# Substitutions in a minibinder against a DinB family protein

A methionine lies at the centre of this helical site on a DinB family protein from Bacteroidota, with isoleucines beside it and charged residues around it. The structures and binding outcomes described here are all predictions, unsupported by any affinity measurement.

Target: MEIKSIAKFIKYYMQSRAITNAVICVIPPDKMDWSYQPGKFTIADLIRHIAAIEREVFMEVIQGNKPAYKGCRKEGAADYEEVMSYFKQLHKESIEILSGIRDENLENEVTTLDGKTTTMGNFLRALIVHEVHHRAVLCLYLNLLGVSTPPVIGLMEEQVIEVSK

Starting binder, 78 residues: SDSDALKDPAFVRVLKIVYAGDLSDLDPETGAKFYAFLVFGNEEDPELDRALVKHFSEKYSPEDTEAFKKFLKWYRRQ

Modelled complex:
């Protein structure tokens, strides 16, 4: 299904972001540098990755620019407030850019990172998929740390079973 | 039109506030309802709207507060 309205896309993306924000809100501040294995993305890296791919890849490409992404890893101990400020700032920049896109622009050609051509509307679908993917990794990390995550669709597993009866 | 709202700077500021998760410090009941509103696009809820608008007005300008009222209606229409 093609995206033909920037307003409807923004709502859809805000729906996804509300869930991501809820997951991020339960992250223990002292676990920012945690990972399941040395050399793998930490919790802080995942948070930065979600925001940076959005802002420095997707927003650049839809503006006709080359991607500006230089990685999400950072040397030294992560500071919770700095990571959250970075995350929020990049998202504010991204929504401002999206708000400048007109419905007719969604039919414009864009070049994806693999060199293929698609429409801007089809390309923007991948932005949401990317966030959902990395949010799921954050949820797994939190579960491994014994932290309960908010229900993705607003219901716990048992509640979904119950409403299915 | 719904695209015309995106041309209003106050409306875009409201989008930034909501999108970044900056509308915080809601009481737990109101916060849970706002989450459900954002995720599921719940139907008209004037009591929720009044609580959200009151909370927003305590932190943001009158111009941005009027834009937030428009945002609540706009979001439901999409």
């Amino acid at each position: 299904m093609e995206i033909k309205s920037i307003a409807k896309f923004i709502k859809y993306y805000m729906q996804s972001r509300a869930i991501t924000n809820a997951v991020i809100c339960v992250i223990p501040p002292d676990k920012m540098d945690w990972s399941y294995q040395p050399g793998k993305f930490t919790i802080a890296d995942l948070i930065r990755h979600i925001a940076a791919i959005e802002r420095e890849v997707f927003m650049e490409v839809i503006q006709g620019n080359k991607p500006a992404y230089k990685g999400c890893r950072k040397e030294g101990a992560a500071d919770y407030e700095e990571v959250m400020s970075y995350f929020k700032q990049l998202h504010k920049e991204s929504i401002e850019i999206l708000s400048g896109i007109r419905d007719e622009n969604l039919e414009n050609e864009v070049t994806t990172l693999d060199g293929k051509t698609t429409t801007m509307g089809n390309f923007l679908r991948a932005l949401i998929v990317h966030e959902v993917h990395h949010r799921a990794v954050l949820c797994l990390y939190l579960n491994l740390l014994g932290v309960s995550t908010p229900p993705v669709i607003g219901l716990m597993e048992e509640q979904v079973i119950e409403v299915s009866k | 039109s719904d695209s015309d709202a995106l041309k209003d700077p106050a409306f875009v500021r409201v989008l930034k506030i909501v999108y970044a998760g900056d509308l915080s410090d809601l009481d737990p009941e109101t916060g849970a309802k706002f989450y459900a509103f954002l995720v599921f696009g719940n139907e008209e809820d004037p009591e929720l709207d009044r609580a959200l608008v009151k909370h927003f007005s305590e932190k943001y300008s009158p111009e941005d507060t009027e834009a937030f009222k428009k945002f609540l209606k706009w979001y439901r229409r999409q």

Each design is made from, and compared with, the parent sequence, meaning the best so far. Residues belong to the binder unless marked as the target's.

## Leu6→Ser/Tyr19→Phe

Leu6 rests on target Ile10, while Tyr19 lies against target Met14, His91 and Ile95 and hydrogen-bonds to target Tyr13, Arg17 and Glu54. The predicted loss is large. No reliable pose emerges, and losing either the leucine's packing or the tyrosine's hydroxyl could be responsible.

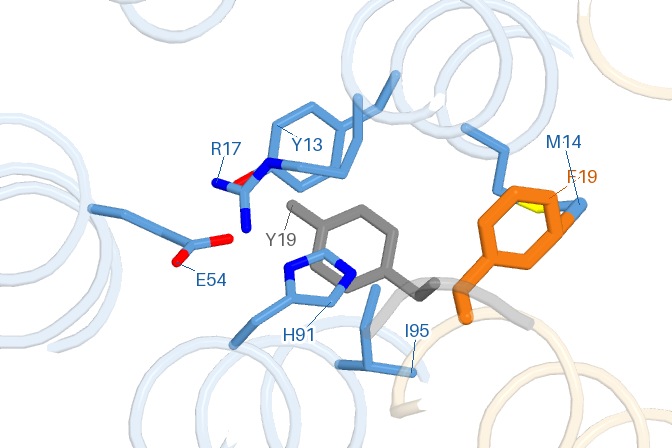
Tyr19→Phe (old side chain gray, new orange) with target Tyr13, Arg17 and Glu54 (blue). These views use one predicted model apiece and draw its polar contacts as dashes; the text counts only contacts that most of the models share.

## Phe71→Met

Phe71, in helix 5, packs against target Met14. Methionine is predicted to improve binding and enters the parent sequence. It only grazes that residue, but Asp2 gains a salt bridge to target Lys11, and Ser3 gains hydrogen bonds, suggesting that the binder settles differently.

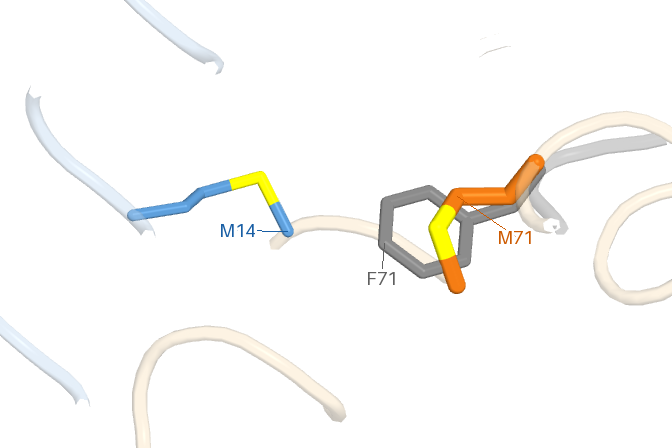
Phe71→Met beside target Met14.

## Ser3→Phe

Ser3, in helix 1, hydrogen-bonds to target Asp103 and the backbone of target Ala7. The design comes out far behind in the prediction. Phenylalanine finds no lasting contact, probably because its ring cannot fit where serine sits.

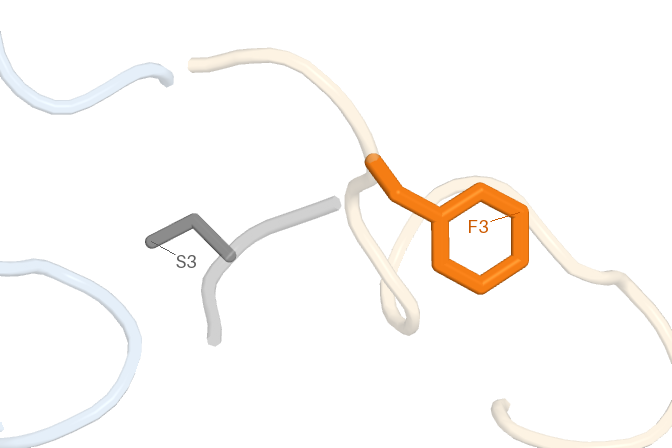
Ser3→Phe, with the two binders overlaid.

## Tyr19→Leu/Gly21→Ser

Tyr19, in helix 2, contacts target Tyr13, Met14, Arg17, His91 and Ile95; loop residue Gly21 brushes target Asn21. Together the substitutions are predicted to impair binding severely. The binder cannot be placed with confidence, so contacts offer no explanation.

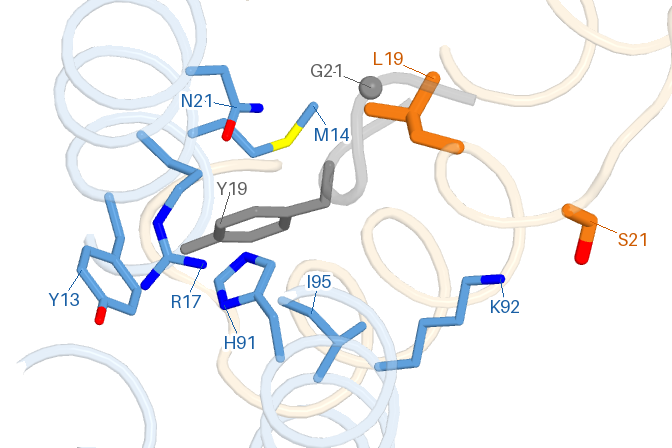
Tyr19→Leu/Gly21→Ser overlaid near target Met14, Asn21 and His91.

## Asp2→Asn/Gln78→Ile

Asp2 pairs with target Lys11, and the terminal Gln78 lightly touches target Lys8. A large predicted loss follows. Ile78 packs against target Ala7 and Lys11, but the salt bridge disappears, as do hydrogen bonds from Ser3 and Trp74. The new packing may not repay those losses.

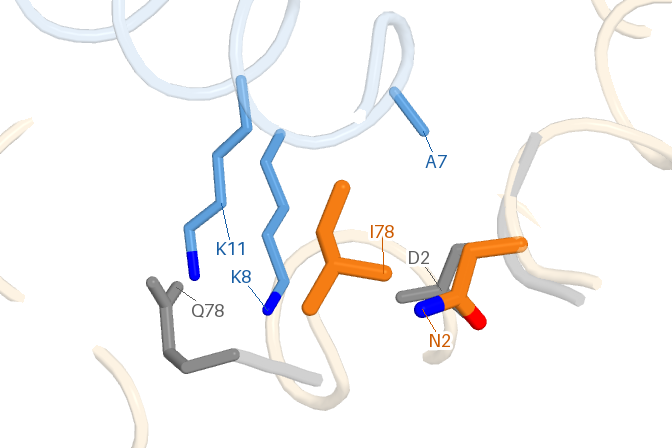
Asp2→Asn/Gln78→Ile with target Ala7, Lys8 and Lys11.

## Lys16→Arg/Tyr19→Glu

Lys16 lies along target Lys92 and Ile95 and forms a salt bridge with target Glu96; one turn away, Tyr19 sits among target Met14, His91 and their neighbours. This pair comes out ahead in the prediction and is carried forward. Arg16 keeps the bridge, and Glu19 hydrogen-bonds to target His91, although Asp22 loses its bridges to target Lys88 and Lys92. The new hydrogen bond plausibly contributes.

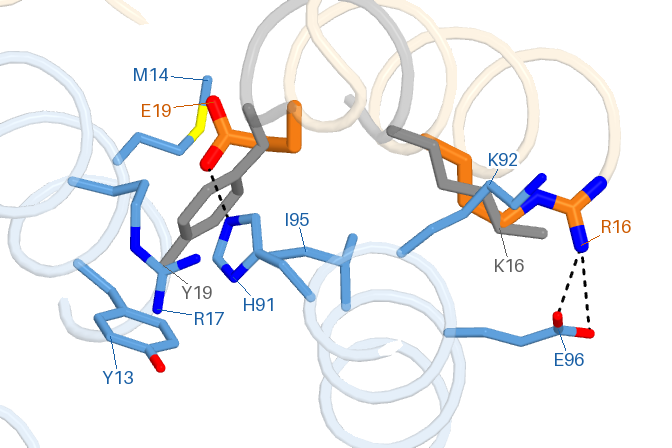
Lys16→Arg/Tyr19→Glu with target Met14, His91 and Glu96.

## Asp2→Tyr/Glu19→Ile

Asp2 bridges to target Lys11, and Glu19 bonds to target His91. Replacing both brings a large predicted loss, with no dependable pose. Tyrosine lacks the charge and isoleucine the hydrogen-bonding side chain, so either could be the cause.

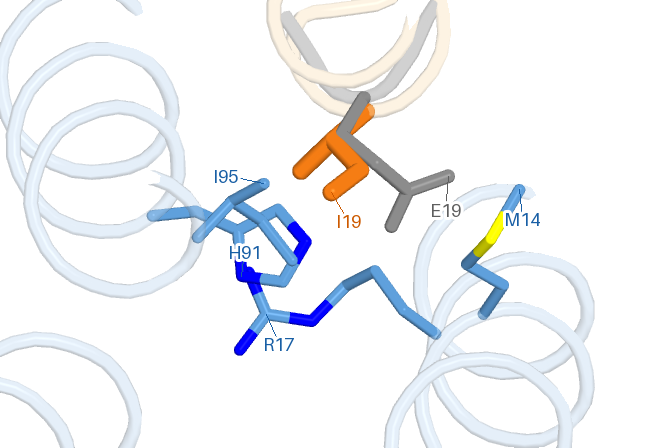
Glu19→Ile overlaid near target Met14, His91 and Ile95.

## Arg16→Lys

Arg16 contacts target Lys92 and pairs with target Glu96. Predicted binding is about unchanged, and the parent sequence keeps arginine. Lysine makes the same salt bridge, which points to Tyr19→Glu as the source of the earlier gain.

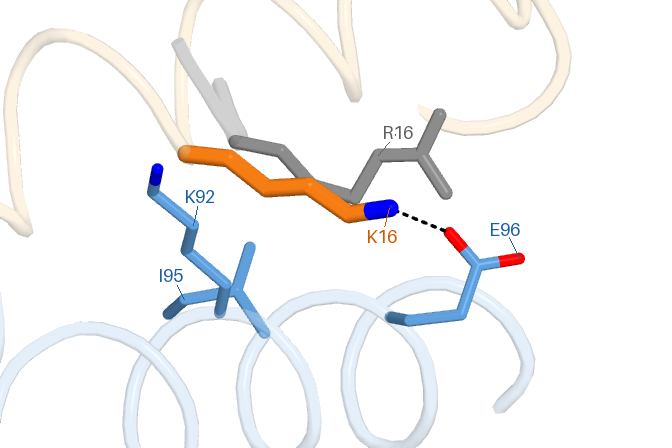
Arg16→Lys with target Lys92, Ile95 and Glu96.

## Ser3→Trp/Arg16→Gln

Ser3 hydrogen-bonds to target Ser5, Ala7 and Asp103, while Arg16 pairs with target Glu96. The prediction puts this design far behind. The binder adopts another pose, with Gln16 at target Tyr36, Gln37 and Lys40 and Trp3 lacking a stable partner. Bulk at position 3 is again a likely contributor.

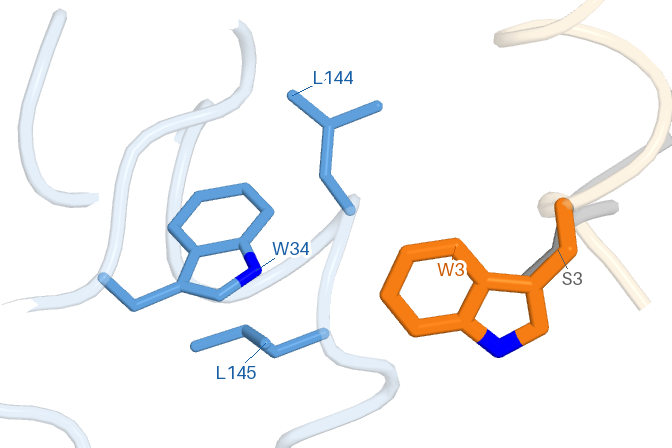
Ser3→Trp overlaid near target Trp34, Leu144 and Leu145.

## Glu19→Ser/Met71→Phe

Glu19 touches target Met14, His91 and Ile95, whereas Met71 scarcely reaches target Met14. The result is a predicted gain, and both substitutions join the parent sequence. Ser19 keeps the hydrogen bond to target His91 and adds a backbone bond to target Asn21; Phe71 and Val18 pack against target Met14. A smaller polar residue may let helix 2 seat better, but neither substitution can be credited separately.

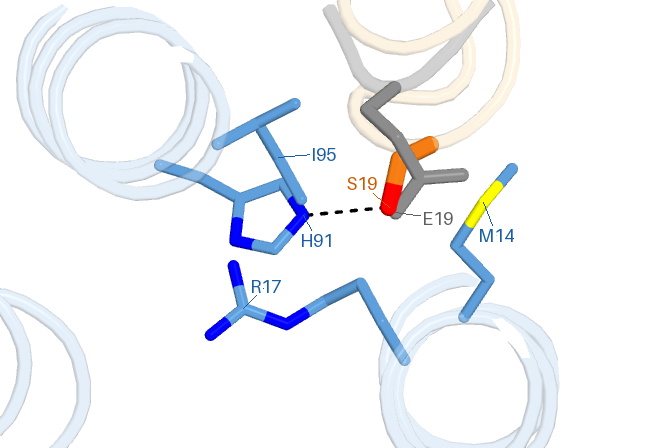
Glu19→Ser with target Met14, His91 and Ile95.

## Leu15→Lys/Gly41→Ala

Leu15, in helix 2, sits against target Met14 and Ile95; loop residue Gly41 grazes target Lys11. The pair is predicted to impair binding greatly, and no convincing pose remains. Burying a charge on a nonpolar patch is a likely cause, though the loop substitution may contribute.

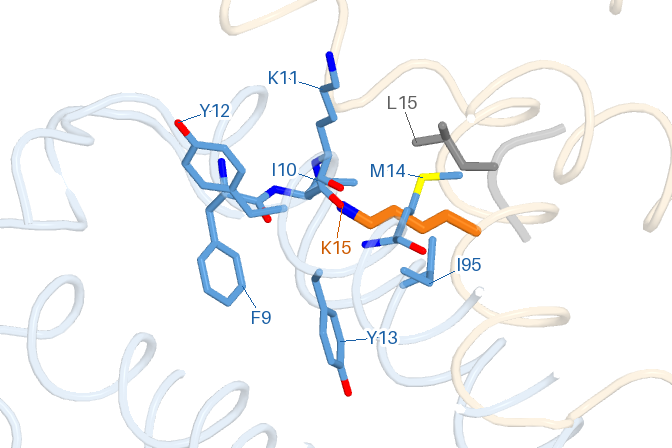
Leu15→Lys overlaid near target Ile10, Met14 and Ile95.

## Ala20→Asp

Ala20, at the end of helix 2, touches target Lys88 and Lys92. Aspartate comes out behind in the prediction. It does form a salt bridge with target Lys92, so the contacts leave the loss unexplained; stripping water from the carboxylate may cost more than the pairing returns.

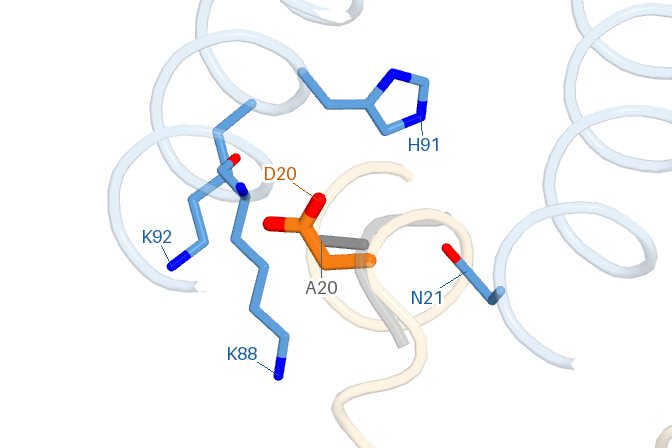
Ala20→Asp with target Lys88 and Lys92.

## Arg16→Ala

Arg16 runs along target Lys92 and Ile95 and bridges to target Glu96. The design comes out level in the prediction, and arginine stays. Ala16 retains the packing without the salt bridge, suggesting that this charge pair adds little.

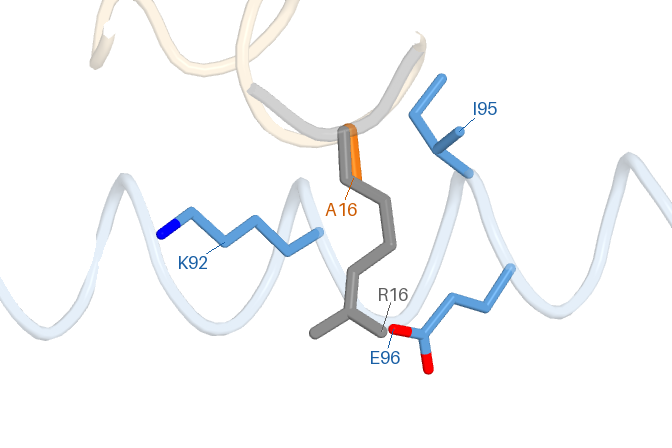
Arg16→Ala with target Lys92, Ile95 and Glu96.

## Asp2→Val/Leu15→Tyr

Asp2 now only brushes target Ala7, while Leu15 contacts target Met14 and Ile95. The predicted loss is large. Val2 remains peripheral, and Tyr15 additionally reaches target Ile10, but Ser3, Val12 and Gln78 lose contacts. The larger ring may wedge the surfaces apart, though its effect is not isolated.

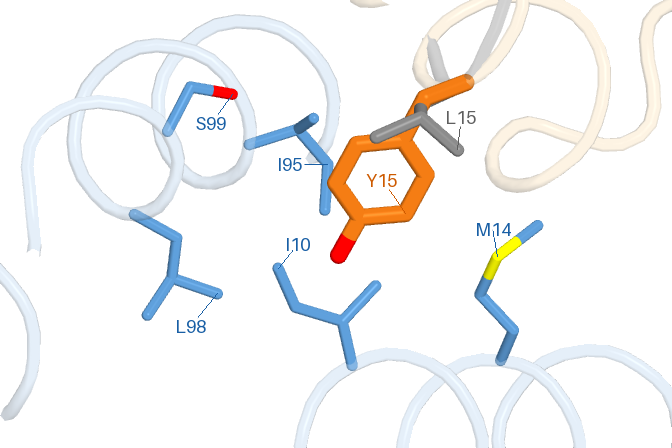
Leu15→Tyr with target Ile10, Met14 and Ile95.

## Arg16→Asp/Trp74→Val

Arg16 pairs with target Glu96, and Trp74, in helix 5, covers target Ala7 and Ile10. This design falls far behind in the prediction. The pose changes, bringing Asp16 to target Tyr36 and Lys40 and leaving Val74 without a consistent contact. Repulsion from target Glu96, lost aromatic packing or both could disfavor the original site.

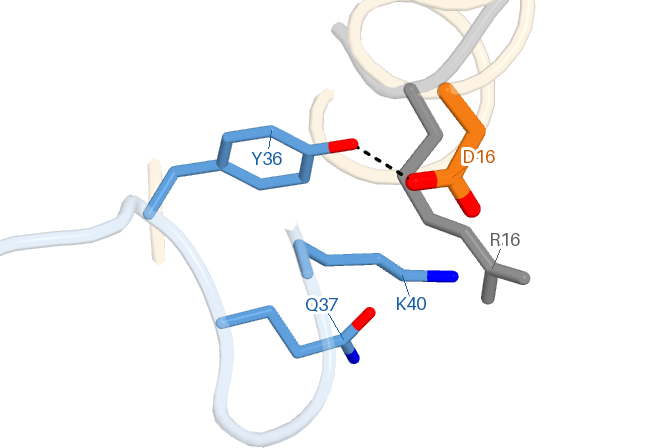
Arg16→Asp overlaid near target Tyr36, Gln37 and Lys40.

## Leu6→Gly/Tyr35→Leu

Leu6 meets target Ile10, and Tyr35, in helix 3, meets target Ala22. The substitutions are predicted to impair binding. Gly6 merely skims target Ser99, and Leu35 shifts to target Ala18. Glycine removes packing and may loosen helix 1, although either substitution could matter.

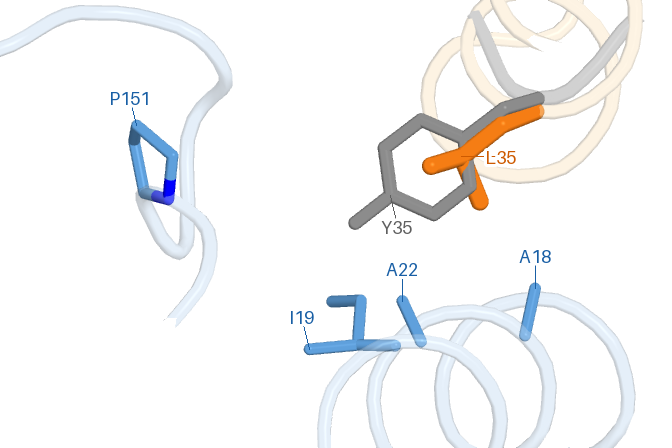
Tyr35→Leu with target Ala18, Ile19 and Ala22.

## Val39→Gln/Tyr75→Ser

Val39 contacts target Gln15 and Ile19; Tyr75 contacts target Lys11 and Met14. Predicted binding hardly moves, and the parent sequence stands. Gln39 keeps both partners, bonding to the backbone of target Gln15, while Ser75 makes no persistent contact. Either the tyrosine is dispensable or gains elsewhere, including an Asp2 bridge to target Lys11, compensate.

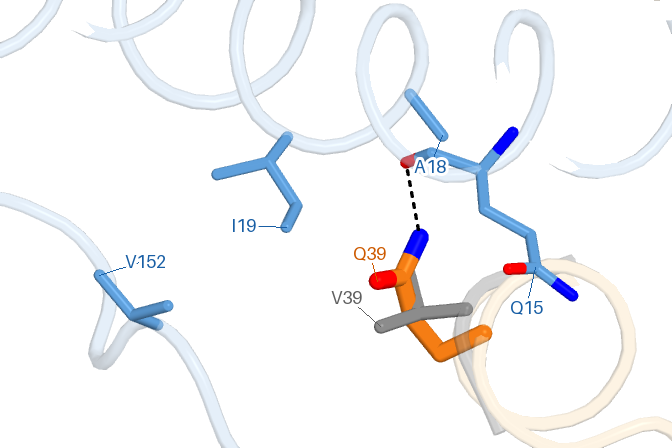
Val39→Gln with target Gln15 and Ile19.

## Leu6→Glu/Tyr75→Phe

Leu6 rests on target Ile10, and Tyr75 on target Lys11 and Met14. The outcome is a large predicted loss. Phe75 preserves the tyrosine's contacts, but Glu6 pairs with target Lys8 while approaching the like-charged target Asp103, and Val12 loses its packing. Replacing a nonpolar contact with a charge is the likelier cause.

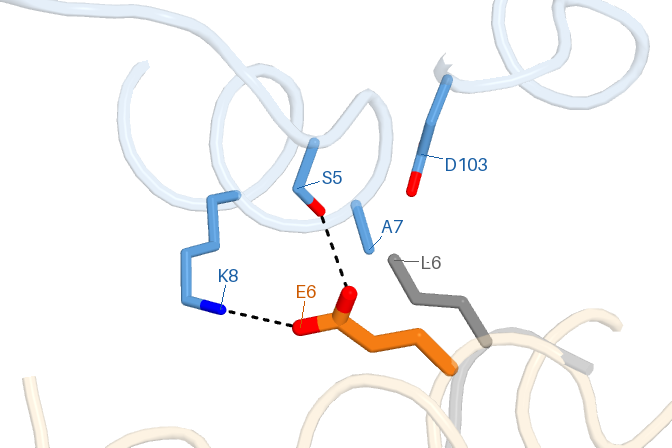
Leu6→Glu overlaid near target Ser5, Lys8 and Asp103.

## The final design and the target's preferences

The best design is the one produced by Glu19→Ser/Met71→Phe: SDSDALKDPAFVRVLRIVSAGDLSDLDPETGAKFYAFLVFGNEEDPELDRALVKHFSEKYSPEDTEAFKKFLKWYRRQ

It comes out far ahead of the start in the prediction, with a confidently modelled interface. Because position 71 returns to phenylalanine, the net change is Lys16→Arg/Tyr19→Ser.

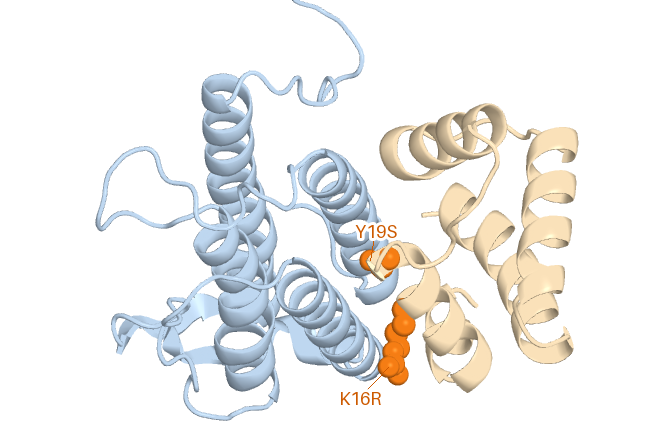
The final complex, with the target pale blue, the binder pale orange and Lys16→Arg/Tyr19→Ser as orange spheres.

The predictions favor nonpolar cover over target Ile10, Met14 and Ile95, supplied by Leu6, Leu15, Val18, Trp74 and phenylalanine or methionine at position 71. Beside this patch they favor a polar residue at position 19, serine or glutamate, that hydrogen-bonds to target His91. Small residues suit positions 3 and 20. Position 16 accepts arginine, lysine or alanine, and Val39→Gln/Tyr75→Ser is tolerated as a pair.

Single substitutions argue against a bulky ring at position 3 and aspartate at 20, even though the latter gains a salt bridge. Less certainly, because the evidence comes from paired substitutions, the predictions disfavor nonpolar residues at 19, charge or extra bulk at 15, an acid at 16, and giving up Leu6 or Trp74.